The surface covered by this nanobody is a mostly helical patch on a Clp protease N-terminal domain-containing protein from Streptomyces acidiscabies. Two stretches of the target chain meet there, presenting small and aliphatic residues alongside glutamates.

The target sequence is: MSEDAVRDVARSIAEARSAGHGEVSAVHVLLSIARHRGTARSLLDAAGADYETVRAALVAGEGGRLGRELPWSREMETILHLSQSLTRKYFNSTHLLGLILDHDEGCVVLLEGCGVQVAALRAAVAAELG

The starting nanobody is: QVQLQESGGGLVQAGGSLRLSCAGSGRTSSIYWMAWFRQAPGKEREFVSSIFISTGTTVYRDSVKGRFTIARDNAANAVYLQMNSLKPEDTAVYYCAAGVDYYKGRYWGQGTQVTVSS

This is the structural model for those sequences.
Amino acid sequence: MSEDAVRDVARSIAEARSAGHGEVSAVHVLLSIARHRGTARSLLDAAGADYETVRAALVAGEGGRLGRELPWSREMETILHLSQSLTRKYFNSTHLLGLILDHDEGCVVLLEGCGVQVAALRAAVAAELG
Amino acid sequence: QVQLQESGGGLVQAGGSLRLSCAGSGRTSSIYWMAWFRQAPGKEREFVSSIFISTGTTVYRDSVKGRFTIARDNAANAVYLQMNSLKPEDTAVYYCAAGVDYYKGRYWGQGTQVTVSS
Repeated sequence: MSEDAVRDVARSIAEARSAGHGEVSAVHVLLSIARHRGTARSLLDAAGADYETVRAALVAGEGGRLGRELPWSREMETILHLSQSLTRKYFNSTHLLGLILDHDEGCVVLLEGCGVQVAALRAAVAAELG
Repeated sequence: QVQLQESGGGLVQAGGSLRLSCAGSGRTSSIYWMAWFRQAPGKEREFVSSIFISTGTTVYRDSVKGRFTIARDNAANAVYLQMNSLKPEDTAVYYCAAGVDYYKGRYWGQGTQVTVSS
């Protein structure tokens, strides 16, 4: 994984804690992508899924667990495995966004509620990755 | 399985108001969001507004912000769209939609015509 993809995965932990969630899932990676400058954020912005909109749609959890490591969701474990197993060259946050759209149904439903045409976003991701 | 029925469309003069309603039936407890989309002749269907059921978060297309309000009707498992300051470019068929967490899909109503005359 490139530096930006590693950073988005690492920063997703803080997004999960901020939401009071007991696990780190693909939506928290999506929030990290939306928060930080880059091609993947630009694709989300163009689709209408900016950080504030996605974060406001997220259901808050029961509260933080100080000092505990948060587990990955099952879907996020699959995404991380695929990012390491399928990539032979450069893997960046745009590739990570593509995997999220393909493997995390919760993110897709959330994005649709935000007004995103997910098929169009998926196509824009594919076009960027050439 | 969710069924959606729109009502409240009609003909109105520019500057006027209409209120659309969407009643849901079936397995409504699994609904994550309800939304309004619209489609004008010769154009693609476009998002207008949505409300996330658990959080109450609302989302609006920029061109309708400040003019349209989406809200949930607590008594009737329904949402409505209050449309004020209507313009001829708001003329379209308006569709209610609902998204569910567990089914990876959207459910659509039949649509209701809104016509704004100049």

Numbering runs sequentially along each chain and follows no antibody scheme. Every structure and every judgement of binding here comes from prediction, and none from measurement.

At the outset, the binder's CDR1 lies against target residues Val109 to Gly113, while CDR2 spans from Ala56 and Ala57 across to Gly113 and Cys114. CDR3 reaches the target's Glu105 and Glu112. Each design is compared with the parent sequence, meaning the best one found so far.

Carrying F52V, the binder is predicted to be greatly impaired in binding. Its Phe52, in CDR2, rests on target Ala57, Gly113 and Cys114, and with valine there is no reliable model of the complex. The shorter side chain probably cannot bridge the two stretches.

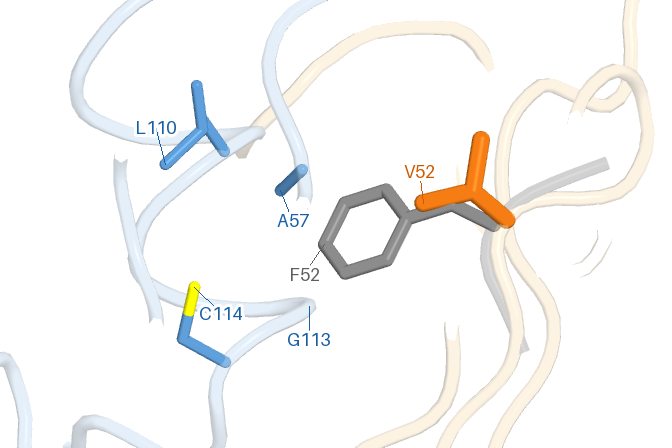
F52V is laid onto the parent pose, with the old side chain gray, the new one orange, and target Ala57, Leu110, Gly113 and Cys114 blue. Only one of the repeated predictions is pictured each time, with dashes for its possible hydrogen bonds; the text follows the consensus of the predictions, so the two can differ.

F52N leaves the modelled hold on the target far looser. The phenyl ring gives way to a small polar amide, and the binder cannot be placed with confidence. Asparagine is presumably a poor cover for this largely nonpolar spot.

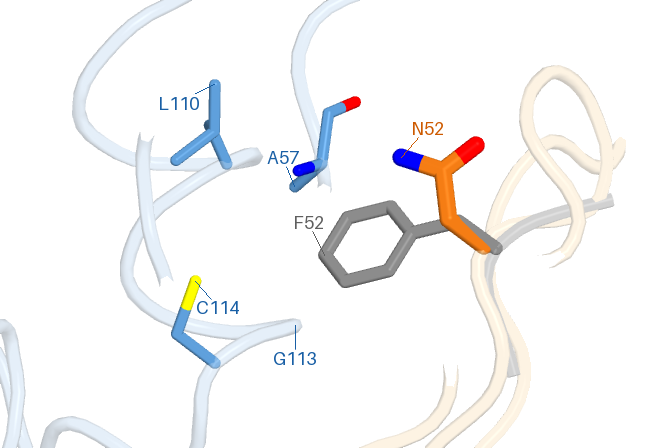
F52N is superimposed on the parent pose near target Ala57, Gly113 and Cys114.

Modelled with the target, the Y32S+S54T variant appears a much weaker binder. In the parent sequence, Tyr32 lies against target Leu110 and Ser54 grazes target Val59. The variant has no dependable bound position, and the damage cannot be assigned to either substitution.

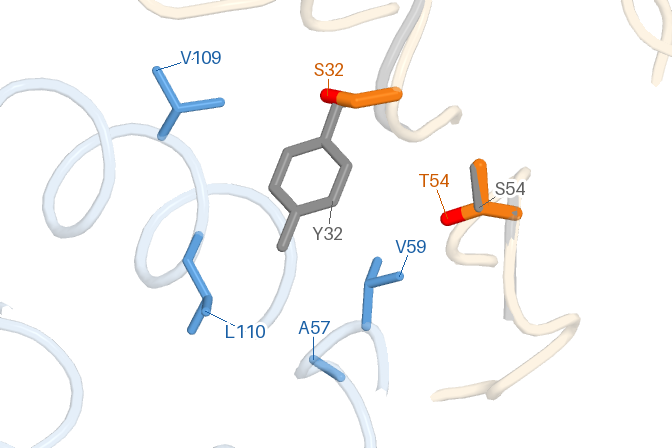
Y32S+S54T is laid onto the parent pose beside target Ala57, Val59, Val109 and Leu110.

The Y32I variant is predicted to bind better, and it becomes the parent sequence. Where the CDR1 tyrosine leans on target Leu110, isoleucine only brushes Val109, and binder Lys104 also loses its contact with target Glu105. These changes do not explain the gain.

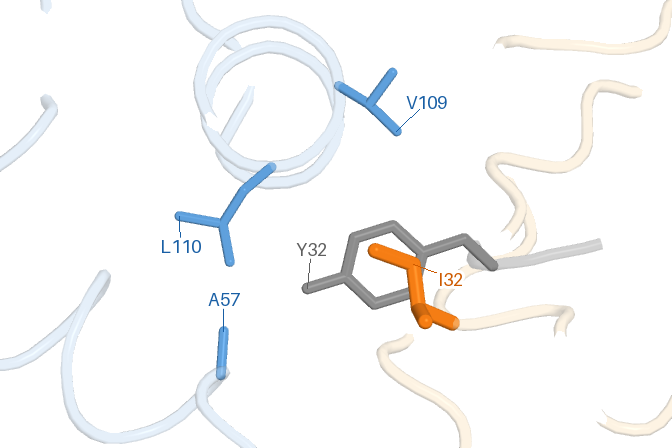
Y32I is shown with target Ala57, Val109 and Leu110.

With T55Y, computed binding moves sharply downward. In the new parent sequence, Thr55 of CDR2 sits against target Ala56, which tyrosine scarcely reaches. The ring may be too bulky to settle where threonine does.

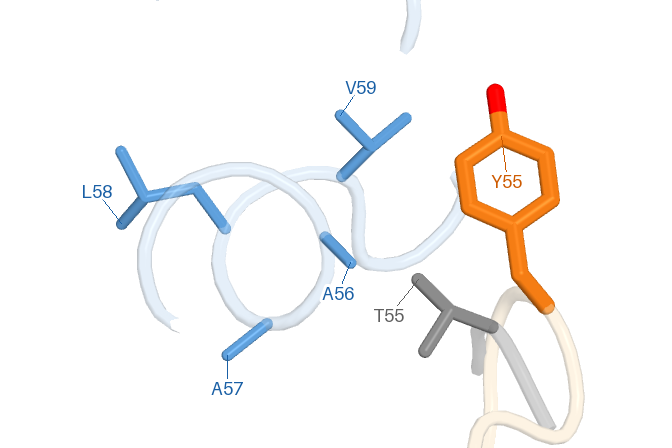
T55Y is shown with target residues Ala56 to Val59.

The T55D+R106Y change seems, in the prediction, to hurt badly, and no trustworthy complex emerges. It replaces both the threonine on target Ala56 and the CDR3 arginine, which forms salt bridges with target Glu105 and Glu112 and lies along Val109. Losing a positive charge beside acidic residues is a plausible cost, but the aspartate could also be responsible.

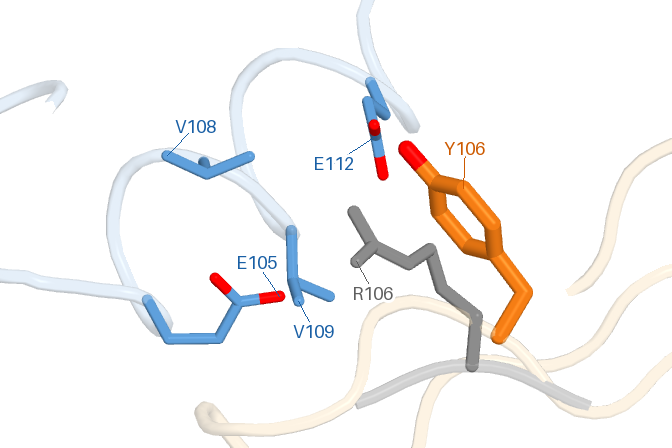
R106Y is laid onto the parent pose near target Glu105, Val109 and Glu112.

With W33R in place, the binder is severely impaired in modelled binding. Trp33 of CDR1 hydrogen-bonds to the backbone of target Val109 and covers Val109, Glu112 and Gly113. Arginine can donate hydrogen bonds too, yet gives no credible complex, which suggests that the broad indole ring matters.

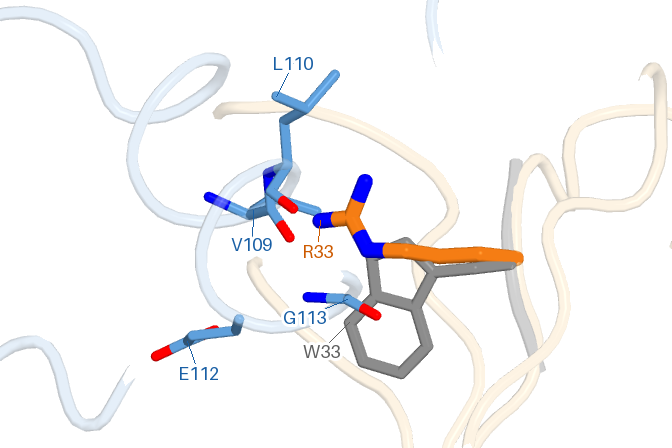
W33R is superimposed on the parent pose with target Val109, Glu112 and Gly113.

S50R makes the predicted grip much looser. The binder's Ser50, in CDR2, hydrogen-bonds to the backbone of target Gly113, whereas the arginine variant's placement is uncertain. So close an approach to the main chain probably leaves little room for a long residue.

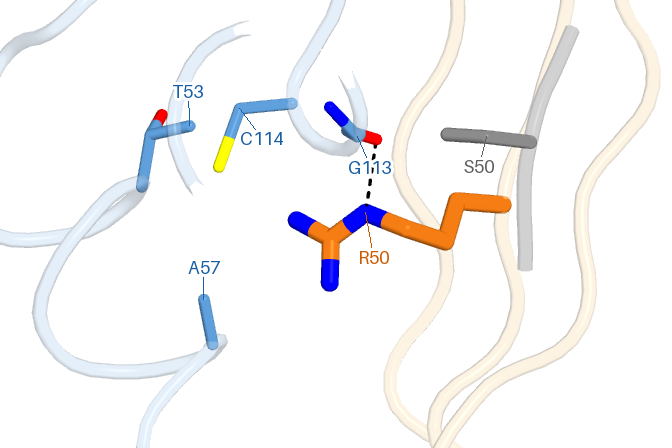
S50R is shown with target Thr53, Ala57, Gly113 and Cys114.

The F52L variant emerges from modelling as a far weaker binder. Leucine keeps the position hydrophobic, but no convincing arrangement replaces that of Phe52 on target Ala57, Gly113 and Cys114. Together with valine and asparagine, this points to a need for a flat aromatic face.

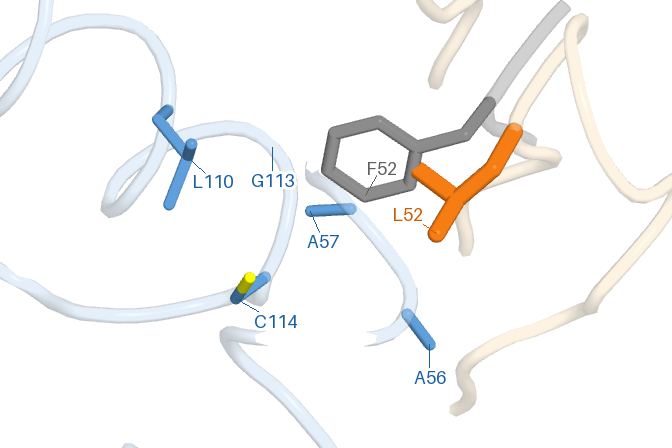
F52L is shown with target Ala57, Leu110, Gly113 and Cys114.

The S50Y variant is expected to bind much worse. Tyrosine retains a hydroxyl but carries it far beyond the point where serine meets the backbone of target Gly113. The binder finds no well-defined position, plausibly because of crowding.

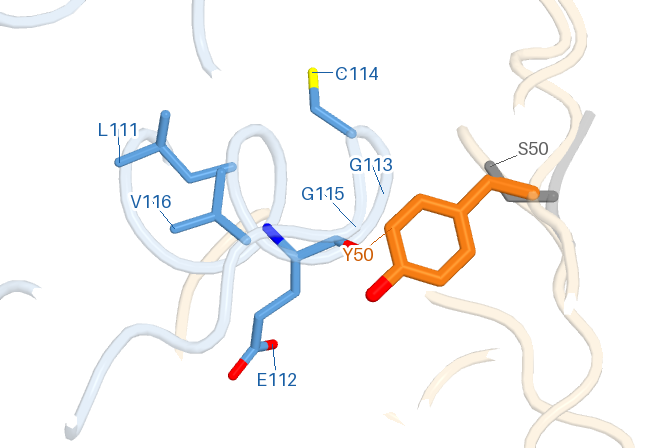
S50Y is laid onto the parent pose beside target residues Leu111 to Val116.

W33G sends predicted binding steeply down. Glycine offers neither the indole's hydrogen bond donor nor its cover over target Val109, Glu112 and Gly113, and the geometry of the complex is left in doubt.

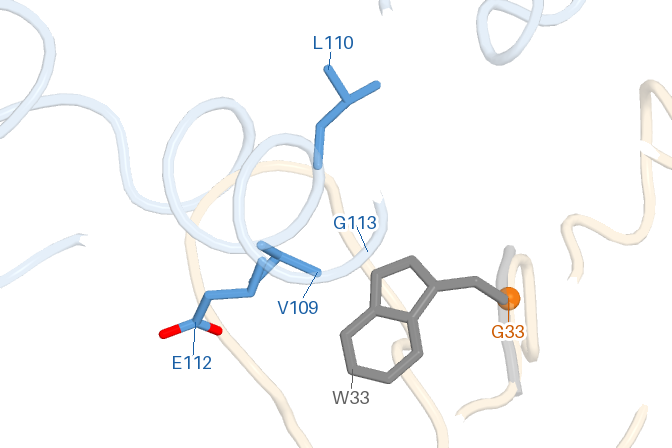
W33G is overlaid on the parent pose near target Val109, Glu112 and Gly113.

The W33L substitution appears to do great harm to computed binding. Again no reliable complex replaces the one with tryptophan on target Val109, Glu112 and Gly113. Leucine is smaller and its side chain cannot hydrogen-bond, so hydrophobicity alone seems insufficient.

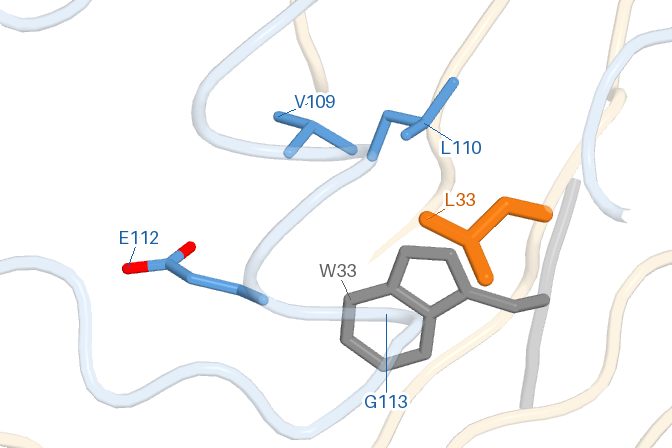
W33L is shown with target Val109, Leu110, Glu112 and Gly113.

Bearing T55L, the binder is impaired in predicted binding relative to the parent sequence. Threonine's packing against target Ala56 dwindles to a glancing touch. The penalty is milder than with tyrosine, consistent with a site that disfavors larger side chains.

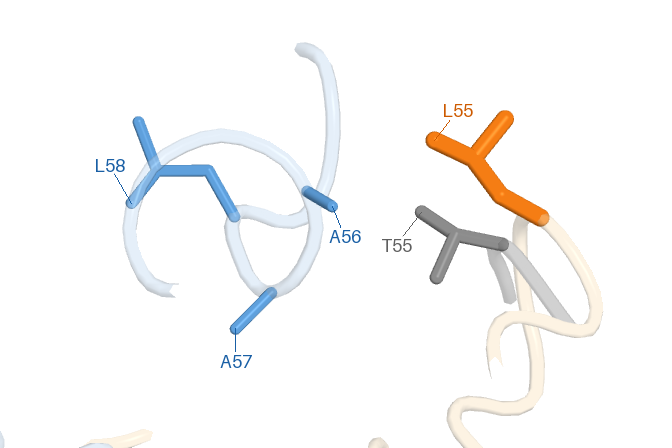
T55L is shown with target Ala56, Ala57 and Leu58.

S50L leaves the computed hold far looser, with no assured placement of the binder. Leucine adds bulk and removes the hydroxyl that can bond to the backbone of target Gly113. Arginine, tyrosine and leucine differ chemically but are all larger than serine, so size is the likely common problem.

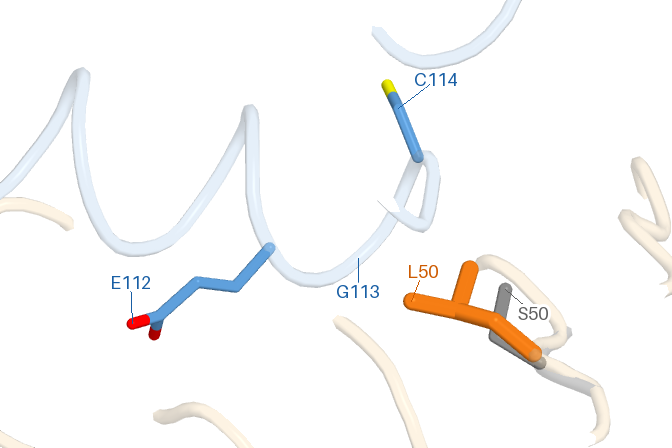
S50L is laid onto the parent pose with target Glu112, Gly113 and Cys114.

In the modelled complex, V100I+Y103F seems to make a weaker binder. Within CDR3, residue 100 only skims target Val109 as either valine or isoleucine, and residue 103 has no lasting target contact with either ring. The contacts offer no explanation for the loss.

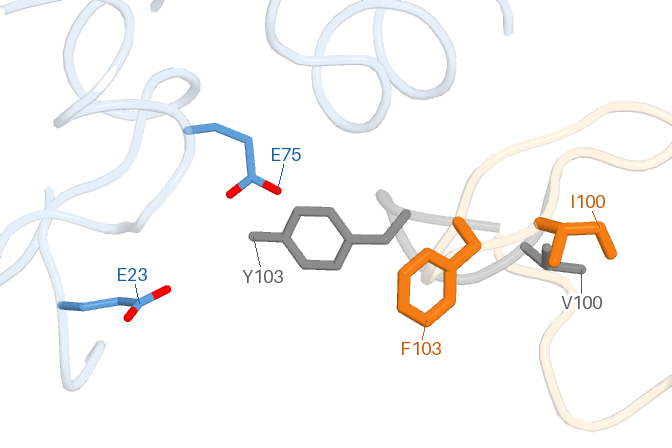
V100I+Y103F is shown with target Glu23 and Glu75.

The T55V variant is predicted to bind better, and the substitution joins Y32I in the parent sequence. Threonine rests on target Ala56, whereas valine settles against target Ala57 and Val59, and binder Lys104 regains its contact with target Glu105. Valine keeps threonine's compact, beta-branched shape while exchanging a hydroxyl for a methyl group, which probably suits these nonpolar neighbours without the bulk of leucine or tyrosine.

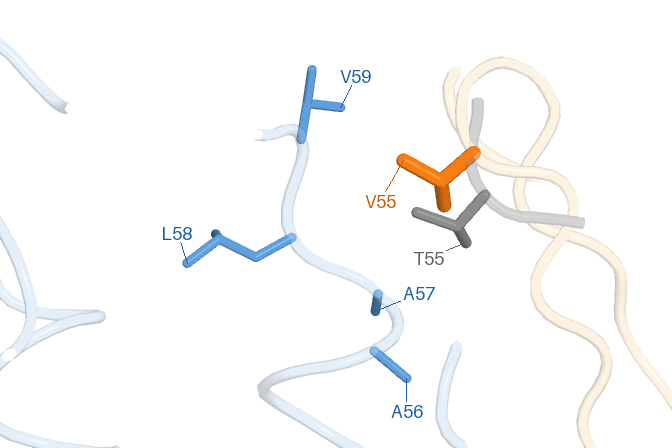
T55V is shown with target residues Ala56 to Val59.

With I32Y+Y103R, computed binding moves upward, and both substitutions are kept. Binder Ile32, by now packed against target Val109, reverts to a tyrosine that lies on Leu110 and hydrogen-bonds to the backbone of Ala57, a bond absent from the starting complex. Arg103 lightly touches target Glu105, where Tyr103 has no steady partner, while binder Arg106 loses its salt bridge to that glutamate. The new hydrogen bond or the added charge may help, but this design does not separate them.

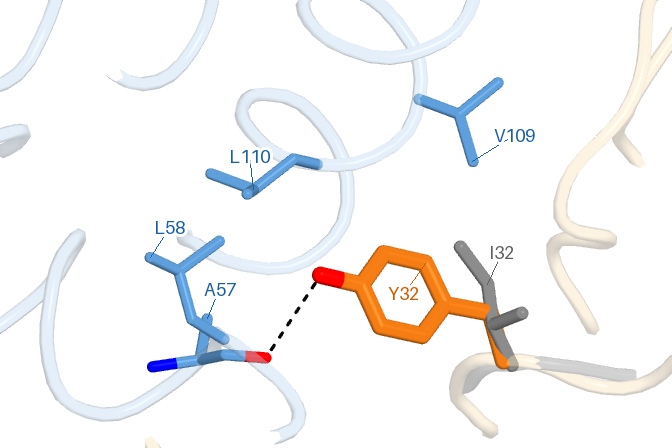
I32Y is shown with target Ala57, Leu58, Val109 and Leu110.

The best design overall is: QVQLQESGGGLVQAGGSLRLSCAGSGRTSSIYWMAWFRQAPGKEREFVSSIFISVGTTVYRDSVKGRFTIARDNAANAVYLQMNSLKPEDTAVYYCAAGVDYRKGRYWGQGTQVTVSS

Because position 32 returns to tyrosine, it differs from the start only by T55V+Y103R. It is predicted to bind far better than the starting nanobody, and its interface is modelled with confidence.

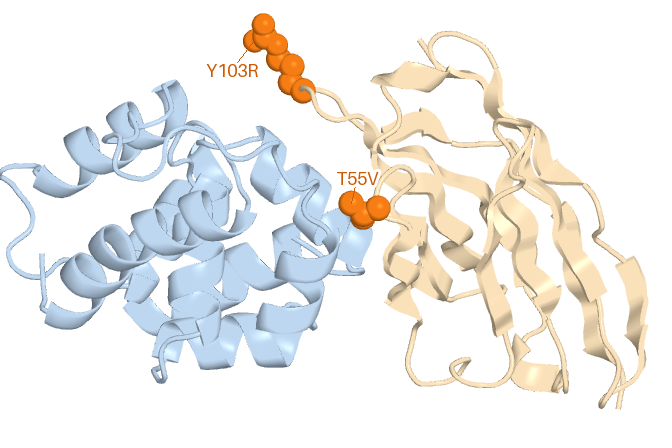
The whole final complex shows the target in pale blue and the binder in pale orange, with the side chains changed by T55V+Y103R as orange spheres.

For this target, the predictions favor a binder that lays aromatic rings over small residues and hydrogen-bonds to exposed backbone. The core is the binder's Trp33 on target Val109, Glu112 and Gly113, its Phe52 across Ala57, Gly113 and Cys114, and its small Ser50 at the Gly113 backbone. Binder position 55 does best with a compact, nonpolar valine. Position 32 seems to depend on context: isoleucine is preferred in the starting background, yet tyrosine serves in the best design, alongside Val55 and Arg103.

Around that core, binder Arg106 pairs with target Glu112, though its contribution is never isolated. The binder's Phe47, Thr57 and Val59 meet target Gly115, Ala56 and Cys114 respectively, and remain untested. The predictions argue against replacing the rings at binder positions 33 and 52, even with leucine, and against placing large side chains at 50 or 55.